Scientist: The target is the primate KHDC1-like protein: MAVGTSALSKEPWWTLPENFHSPMVFHMEEDQEELIFGLDDTYLRCIELHSHTLIQLERCFTATGQTRVTVVGPPMAKQWLLLMFHCVGSQDSKCHARGLKMLERVRSQPLTNDDLVTSVSLPPYTGD

The starting minibinder is: MTEAAKEILRQHRANPFGQGIDYEEMVRLYRGMTLEEYEMELSYLGRAIGFIEYVAEVSPERRAEQLRLKHRMQAKVQRLYDAARAA

Predicted complex (target, then binder):
Amino acid sequence: MAVGTSALSKEPWWTLPENFHSPMVFHMEEDQEELIFGLDDTYLRCIELHSHTLIQLERCFTATGQTRVTVVGPPMAKQWLLLMFHCVGSQDSKCHARGLKMLERVRSQPLTNDDLVTSVSLPPYTGD
Amino acid sequence: MTEAAKEILRQHRANPFGQGIDYEEMVRLYRGMTLEEYEMELSYLGRAIGFIEYVAEVSPERRAEQLRLKHRMQAKVQRLYDAARAA
């Protein structure tokens, strides 16, 4: 069915308990984490603010050095971030380039409702 | 980003539920922040309170302790922000 409603409410998203009910949890390699969030997490707060989410990073003390990532926020904001993370980590050059563009966008300016709605309408990438 | 804000980010990252946070040290760091950085911290604390309340997998006792700390920090940052705006 069409998703024509606003992806962002007028109230701060964290005042709505439903935005915490379906956290996205996954693991990220340290190299990808540094690429996205910068050295010493320089970009973490701006990415959170601009993407309308909270992103929790918990270092896993394993030989692989992975980080457990938990994302909460409005559903379309979480999906936008998931797509960006997937694309940045893709070995497909077109997908990776898309991911880097999304990263540059969210680092620099807040995502608009149009940004979120347009991204959600695209099929997910499958890296080949 | 000020050095104080960088350290506060590092503290939140290392202690996502506040377990290792020294409240008095955080207050010292908050004094070094800009108005814009206070706004960002207030936004973060609001988001973090929701996370601790609804998502964090901790005991009820630990949850209550962490919420109390986050609310205490939130109140302090709000007072510093209000005072800085009035100046």
């Amino acid at each position: 069915m069409a998703v024509g409603t606003s992806a962002l409410s007028k109230e701060p998203w964290w005042t709505l308990p439903e935005n915490f009910h379906s956290p996205m949890v996954f693991h990220m390699e340290e190299d990808q984490e540094e690429l996205i969030f910068g050295l010493d997490d320089t970009y973490l707060r701006c990415i959170e603010l601009h993407s309308h989410t909270l992103i929790q990073l918990e270092r896993c003390f394993t030989a692989t050095g992975q980080t457990r990532v938990t994302v909460v926020g409005p559903p379309m904001a979480k999906q936008w971030l998931l797509l960006m993370f997937h694309c940045v980590g893709s070995q497909d050059s077109k997908c990776h380039a898309r991911g880097l563009k999304m990263l540059e966008r969210v680092r620099s300016q807040p995502l608009t409702n149009d940004d979120l709605v347009t991204s959600v309408s695209l099929p997910p990438y499958t890296g080949d | 980003m000020t050095e104080a804000a960088k350290e506060i980010l590092r503290q939140h990252r290392a202690n996502p539920f506040g377990q290792g946070i020294d409240y008095e040290e955080m207050v010292r760091l908050y004094r070094g922040m800009t108005l814009e950085e206070y706004e960002m911290e207030l936004s973060y604390l609001g988001r973090a309170i929701g996370f601790i309340e609804y998502v964090a997998e901790v005991s009820p006792e630990r949850r209550a302790e962490q919420l109390r700390l986050k609310h205490r920090m939130q109140a302090k940052v709000q007072r510093l922000y209000d005072a800085a705006r009035a100046a």

Colleague: Every structure and binding outcome here comes from computation, and none from measurement.

Scientist: Binder F51 rests on target L54, Q56, T70 and V72, and binder Y54 on target P17 and F20. F51L with Y54A: good idea or bad idea for binding?

Colleague: Bad idea; predicted binding drops sharply. No reliable pose emerges, so the new contacts are unknown. Removing both rings probably costs nonpolar packing, though their shares can't be separated.

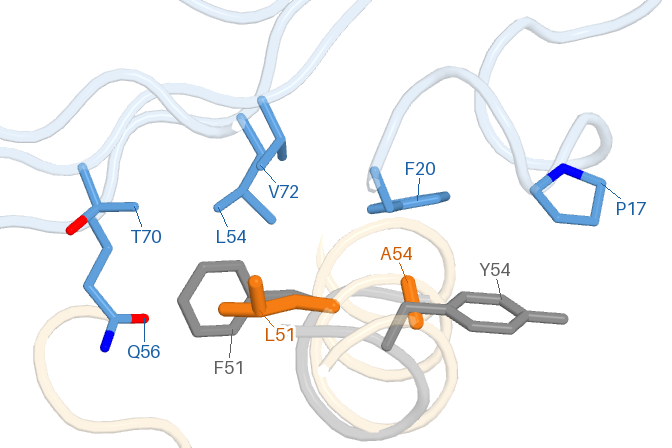
F51L and Y54A overlaid on the earlier pose, with old side chains gray, new ones orange, and target P17, F20, L54, Q56, T70 and V72 blue. Only one of the repeated predictions is pictured each time, with dashes for its possible hydrogen bonds; the text goes by what most predictions agree on, which may be fewer bonds.

Scientist: Binder H12 only grazes target R45. Is H12Q, together with F51Y, expected to keep, gain or lose binding?

Colleague: Likely to gain it, and this becomes the template for further mutations. Q12 hydrogen-bonds to target R45, while Y51 stays against target L54 and V72. Adding a polar bond while keeping a ring may explain the gain, but neither mutation is isolated.

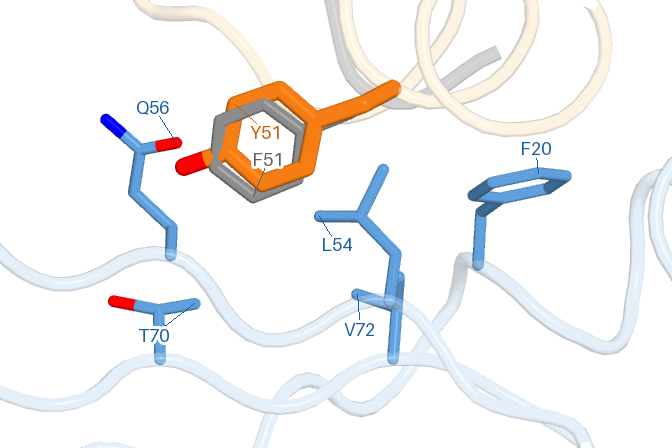
F51Y beside target F20, L54, Q56, T70 and V72.

Scientist: Binder L9 lies against target R45, and M40 against target R45 and C46. How do L9Q and M40D affect recognition?

Colleague: Predicted recognition improves, so both join the template. Q9 still packs against target R45, the new aspartate brushes target R45 and L49, and binder R13 moves from target L57 toward target D40 and L44. Polar side chains may suit the charged surroundings of R45.

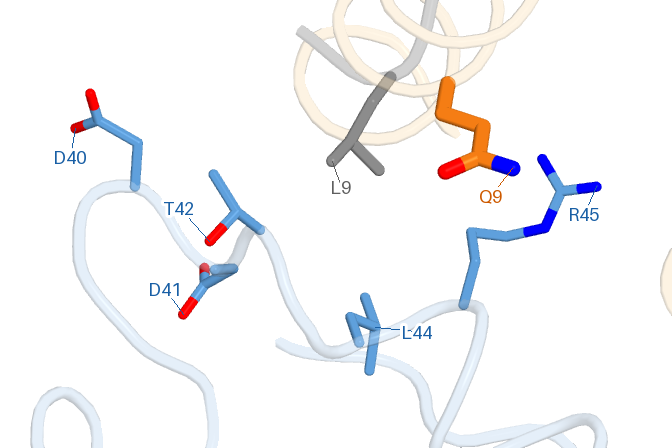
L9Q near target D40, D41, T42, L44 and R45.

Scientist: Binder S43, in helix 3, touches target W14. Following S43F, how does the variant compare with the template?

Colleague: It is predicted to bind far worse. F43 still meets W14, so the contacts don't explain the loss; perhaps the ring is too bulky there.

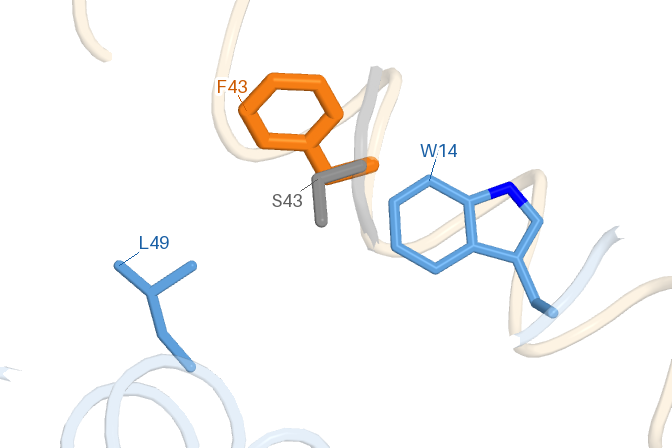
S43F with target W14 and L49.

Scientist: Binder R47 lies against target W13, W14 and L54, salt-bridges to E48 and hydrogen-bonds to the T53 backbone. Binder V55 touches target F20 and P23. Categorise R47Y with V55F: affinity-enhancing, affinity-reducing or affinity-neutral.

Colleague: Strongly affinity-reducing, by prediction. Y47 hydrogen-bonds to target W13 and the E48 and L49 backbones, and F55 reaches target V72, which binder Y51 leaves. The lost salt bridge or crowding could outweigh those new contacts.

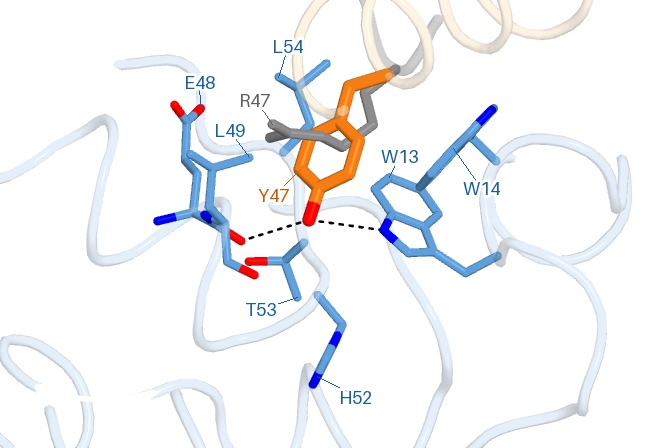
R47Y among target W13, W14, E48, L49, T53 and L54.

Scientist: And V55W alone, at that same target F20 and P23 patch: good idea or bad?

Colleague: Bad; modelled binding falls steeply. W55 keeps P23 but loses F20, suggesting that a large ring fits this spot less well than compact valine.

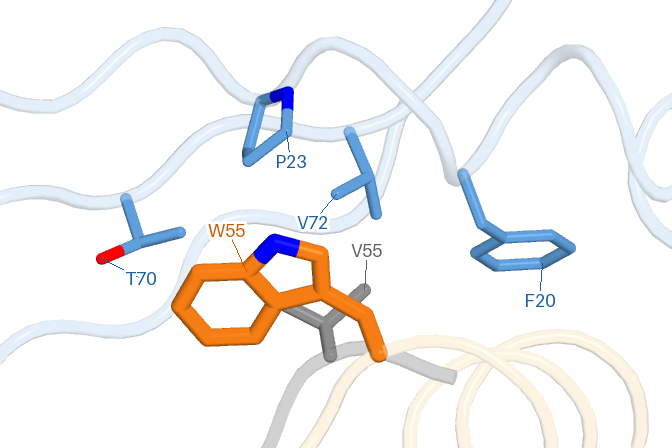
V55W beside target F20, P23, T70 and V72.

Scientist: Binder A48, in helix 3, just reaches target L54. Should A48M keep, gain or lose binding?

Colleague: It is expected to gain, and M48 enters the template. It packs against target L54 and Q56, and binder Y44 now meets L54 too. The longer, flexible side chain probably fills space that alanine leaves empty. The gain comes even though binder R47 loses its salt bridge to target E48.

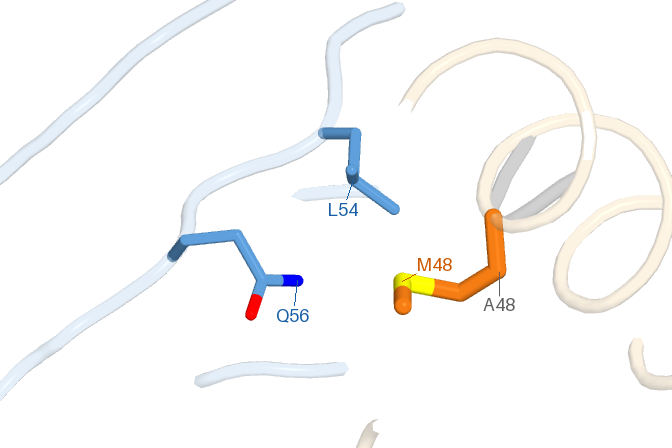
A48M with target L54 and Q56.

Scientist: Binder R13, in helix 1, hydrogen-bonds to the target's D40 backbone and touches its D41 and L44. What does R13M do to recognition?

Colleague: Predicted recognition is essentially the same, and the template keeps R13. M13 holds only the L44 contact, which suggests that the arginine's hydrogen bond adds little overall.

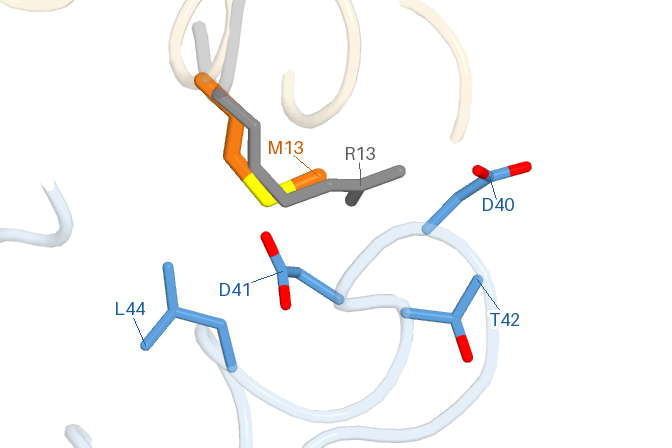
R13M near target D40, D41, T42 and L44.

Scientist: Binder K6 in helix 1 and R62 in helix 4 have no lasting contact with the target. How does K6R with R62E compare with the template?

Colleague: Computed binding is comparable, and neither is adopted. Both new residues also stay clear of the target, probably why even a charge reversal is tolerated.

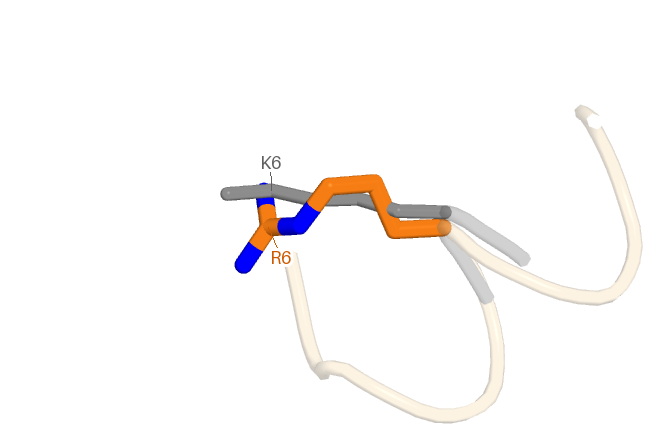
K6R, with no target residue near enough to draw.

Scientist: Binder Y54 covers target P17 and F20. Is Y54I affinity-enhancing, affinity-reducing or affinity-neutral?

Colleague: Affinity-neutral in the predictions, so Y54 stays. Isoleucine keeps both contacts, implying that nonpolar bulk is enough here without a ring or hydroxyl.

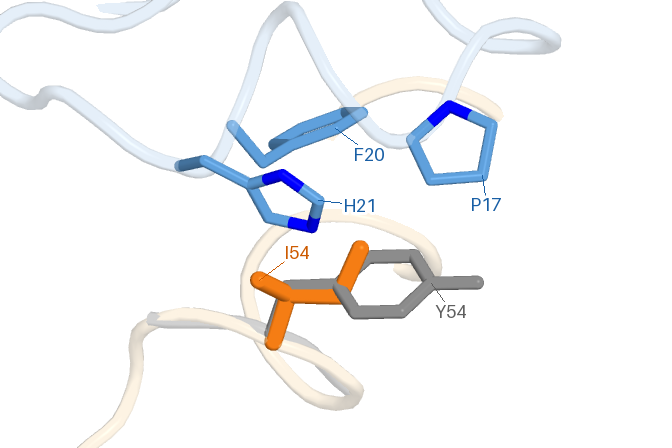
Y54I beside target P17, F20 and H21.

Scientist: Binder Y44 rests on target R45 and L54, while R47 still meets target W13, W14, T53 and L54. Y44E with R47N: good idea or bad?

Colleague: Bad; predicted affinity drops a long way. E44 salt-bridges to target R45 but leaves L54 and sits near the target's negative E48. N47 loses the hydrogen bond to the target's T53 backbone. Lost packing, repulsion and shorter reach could all contribute.

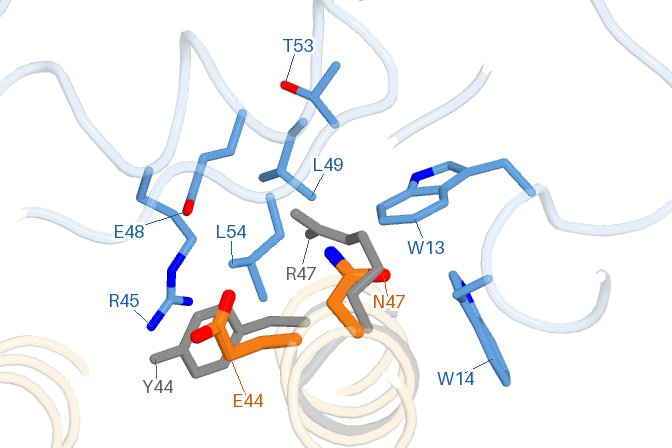
R47N and Y44E among target W13, W14, R45, E48, T53 and L54.

Scientist: Binder Q9 leans on target R45, and G50 skims target F20. Would Q9D with G50W keep, gain or lose binding?

Colleague: It is expected to lose a great deal. W50 contacts target W14, T15, P17 and F20, but D9 only grazes target T42 and R45. Binder Q12 loses its hydrogen bond, and binder S43 and Y44 part from target W14 and L54, respectively. The tryptophan may wedge the surfaces apart, though the aspartate could share the blame.

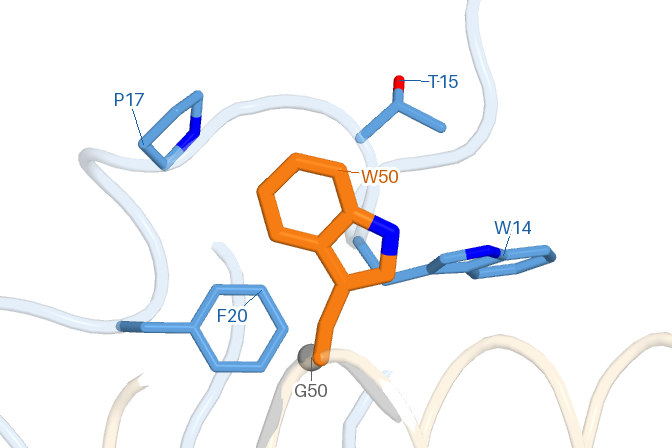
G50W with target W14, T15, P17 and F20.

Scientist: How does Q9Y alone, at that same contact with target R45, affect recognition?

Colleague: Modelled recognition hardly changes, and Q9 remains. Y9 also packs against R45, while binder R13 trades its target D40 and L44 contacts for a salt bridge to target D41. Either side chain apparently supports R45 adequately.

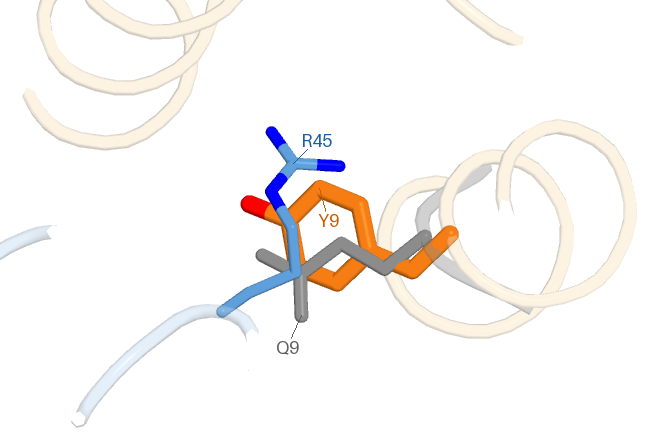
Q9Y next to target R45.

Scientist: Q9L puts leucine back beside target R45, and Q74A changes a helix 4 residue with no stable target contact. How does that pair compare with the template?

Colleague: Predicted binding is far worse. L9 scarcely reaches R45, and binder R13 lets go of target D40 and L44. Position 9 is the likelier cause, being at the interface, but an indirect effect of Q74A remains possible.

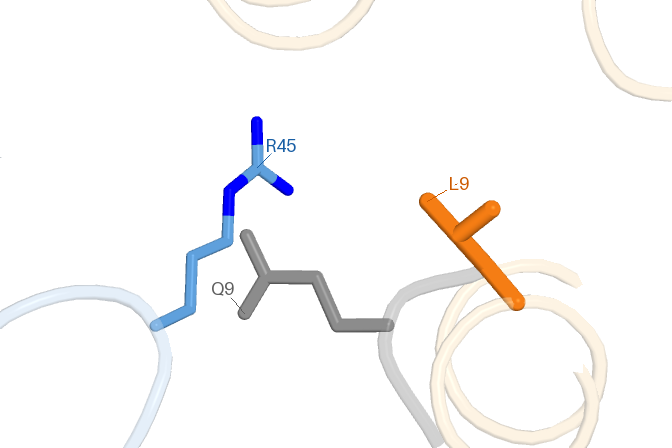
Q9L next to target R45.

Scientist: Binder Y51 lies across target L54, Q56 and V72. Categorise Y51S: enhancing, reducing or neutral for affinity.

Colleague: Strongly reducing, as computed. S51 only brushes target F20 and L54. Serine keeps a hydroxyl but lacks the ring, so covering these target strands is probably what matters, consistent with the loss in the variant containing F51L.

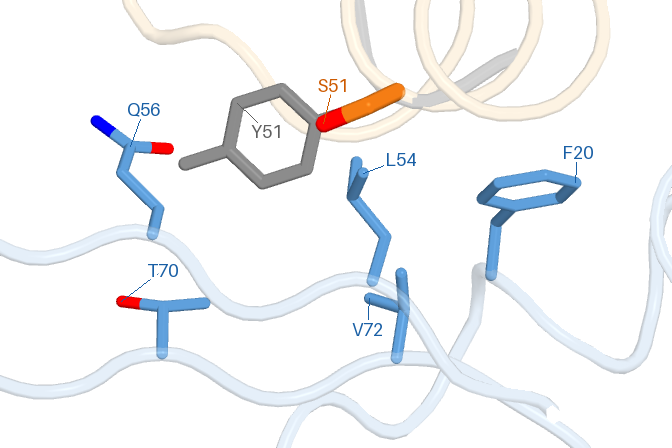
Y51S beside target F20, L54, Q56, T70 and V72.

Scientist: Binder Q12 hydrogen-bonds to target R45. Q12R: good idea or bad?

Colleague: Bad; predicted binding falls heavily. The hydrogen bond disappears and R12 puts a positive charge near R45. Glutamine can accept a hydrogen bond from arginine, whereas another arginine likely repels it.

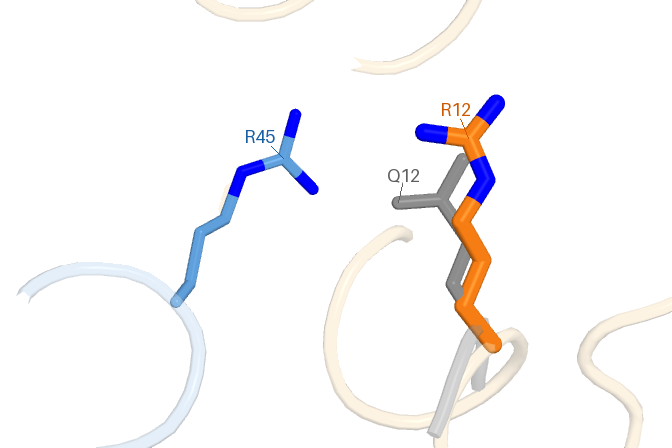
Q12R next to target R45.

Scientist: Binder P16, in a loop, grazes target Q56, and E41, in helix 3, salt-bridges to target R45. Is P16V with E41D expected to keep, gain or lose binding?

Colleague: It is predicted to lose substantially. Neither new residue keeps a stable target contact, the pose shifts, and binder Q9 leaves R45. Aspartate may be too short for the salt bridge, or losing proline may loosen the loop; this variant can't tell those apart.

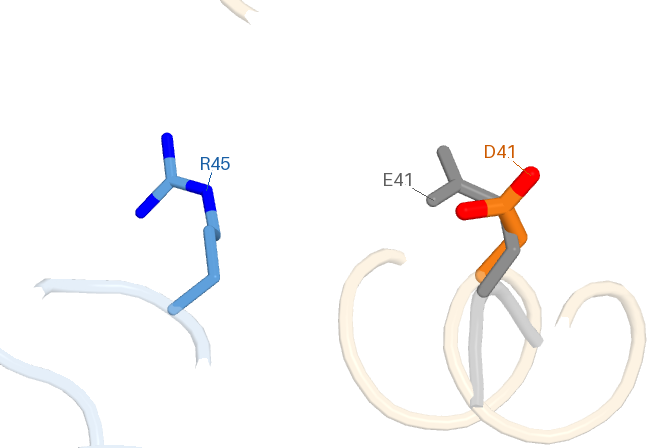
E41D with target R45.

Scientist: Which design comes out best overall?

Colleague: The template carrying L9Q, H12Q, M40D, A48M and F51Y. It is predicted to bind far better than the start, with a confidently modelled interface: MTEAAKEIQRQQRANPFGQGIDYEEMVRLYRGMTLEEYEDELSYLGRMIGYIEYVAEVSPERRAEQLRLKHRMQAKVQRLYDAARAA

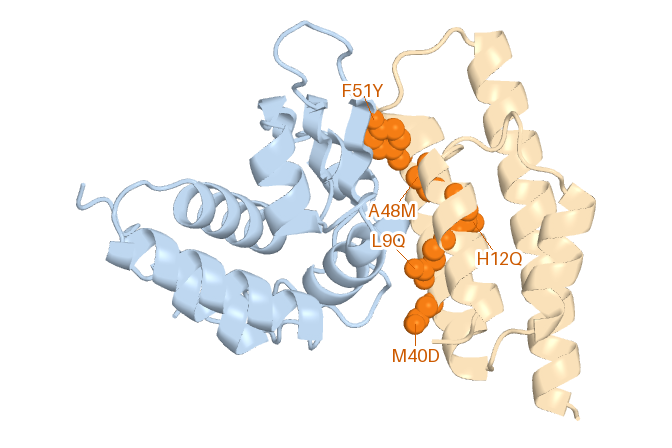
The final complex, with the target pale blue, the binder pale orange and side chains that differ from the start as orange spheres.

Scientist: So what does this target want from a binder?

Colleague: The predictions favor nonpolar coverage from helix 3: an aromatic ring at binder position 51 and methionine at 48 over the target's L54 and Q56, tyrosine or isoleucine at 54 against target P17 and F20, and compact valine at 55. Beside target W14, they favor small S43 and long R47, which also reaches the target's T53 backbone.

Around target R45, they favor a hydrogen-bond acceptor at binder position 12, glutamine or tyrosine at 9, glutamate at 41 and tyrosine at 44. The evidence for 41, 44 and 47, like that for aspartate at 40, comes only from paired mutations.

They argue against a positive charge at binder position 12, a small residue at 51, and large rings at 43, 55 and possibly 50. Extra contacts alone don't ensure better predicted binding, especially when they displace existing ones.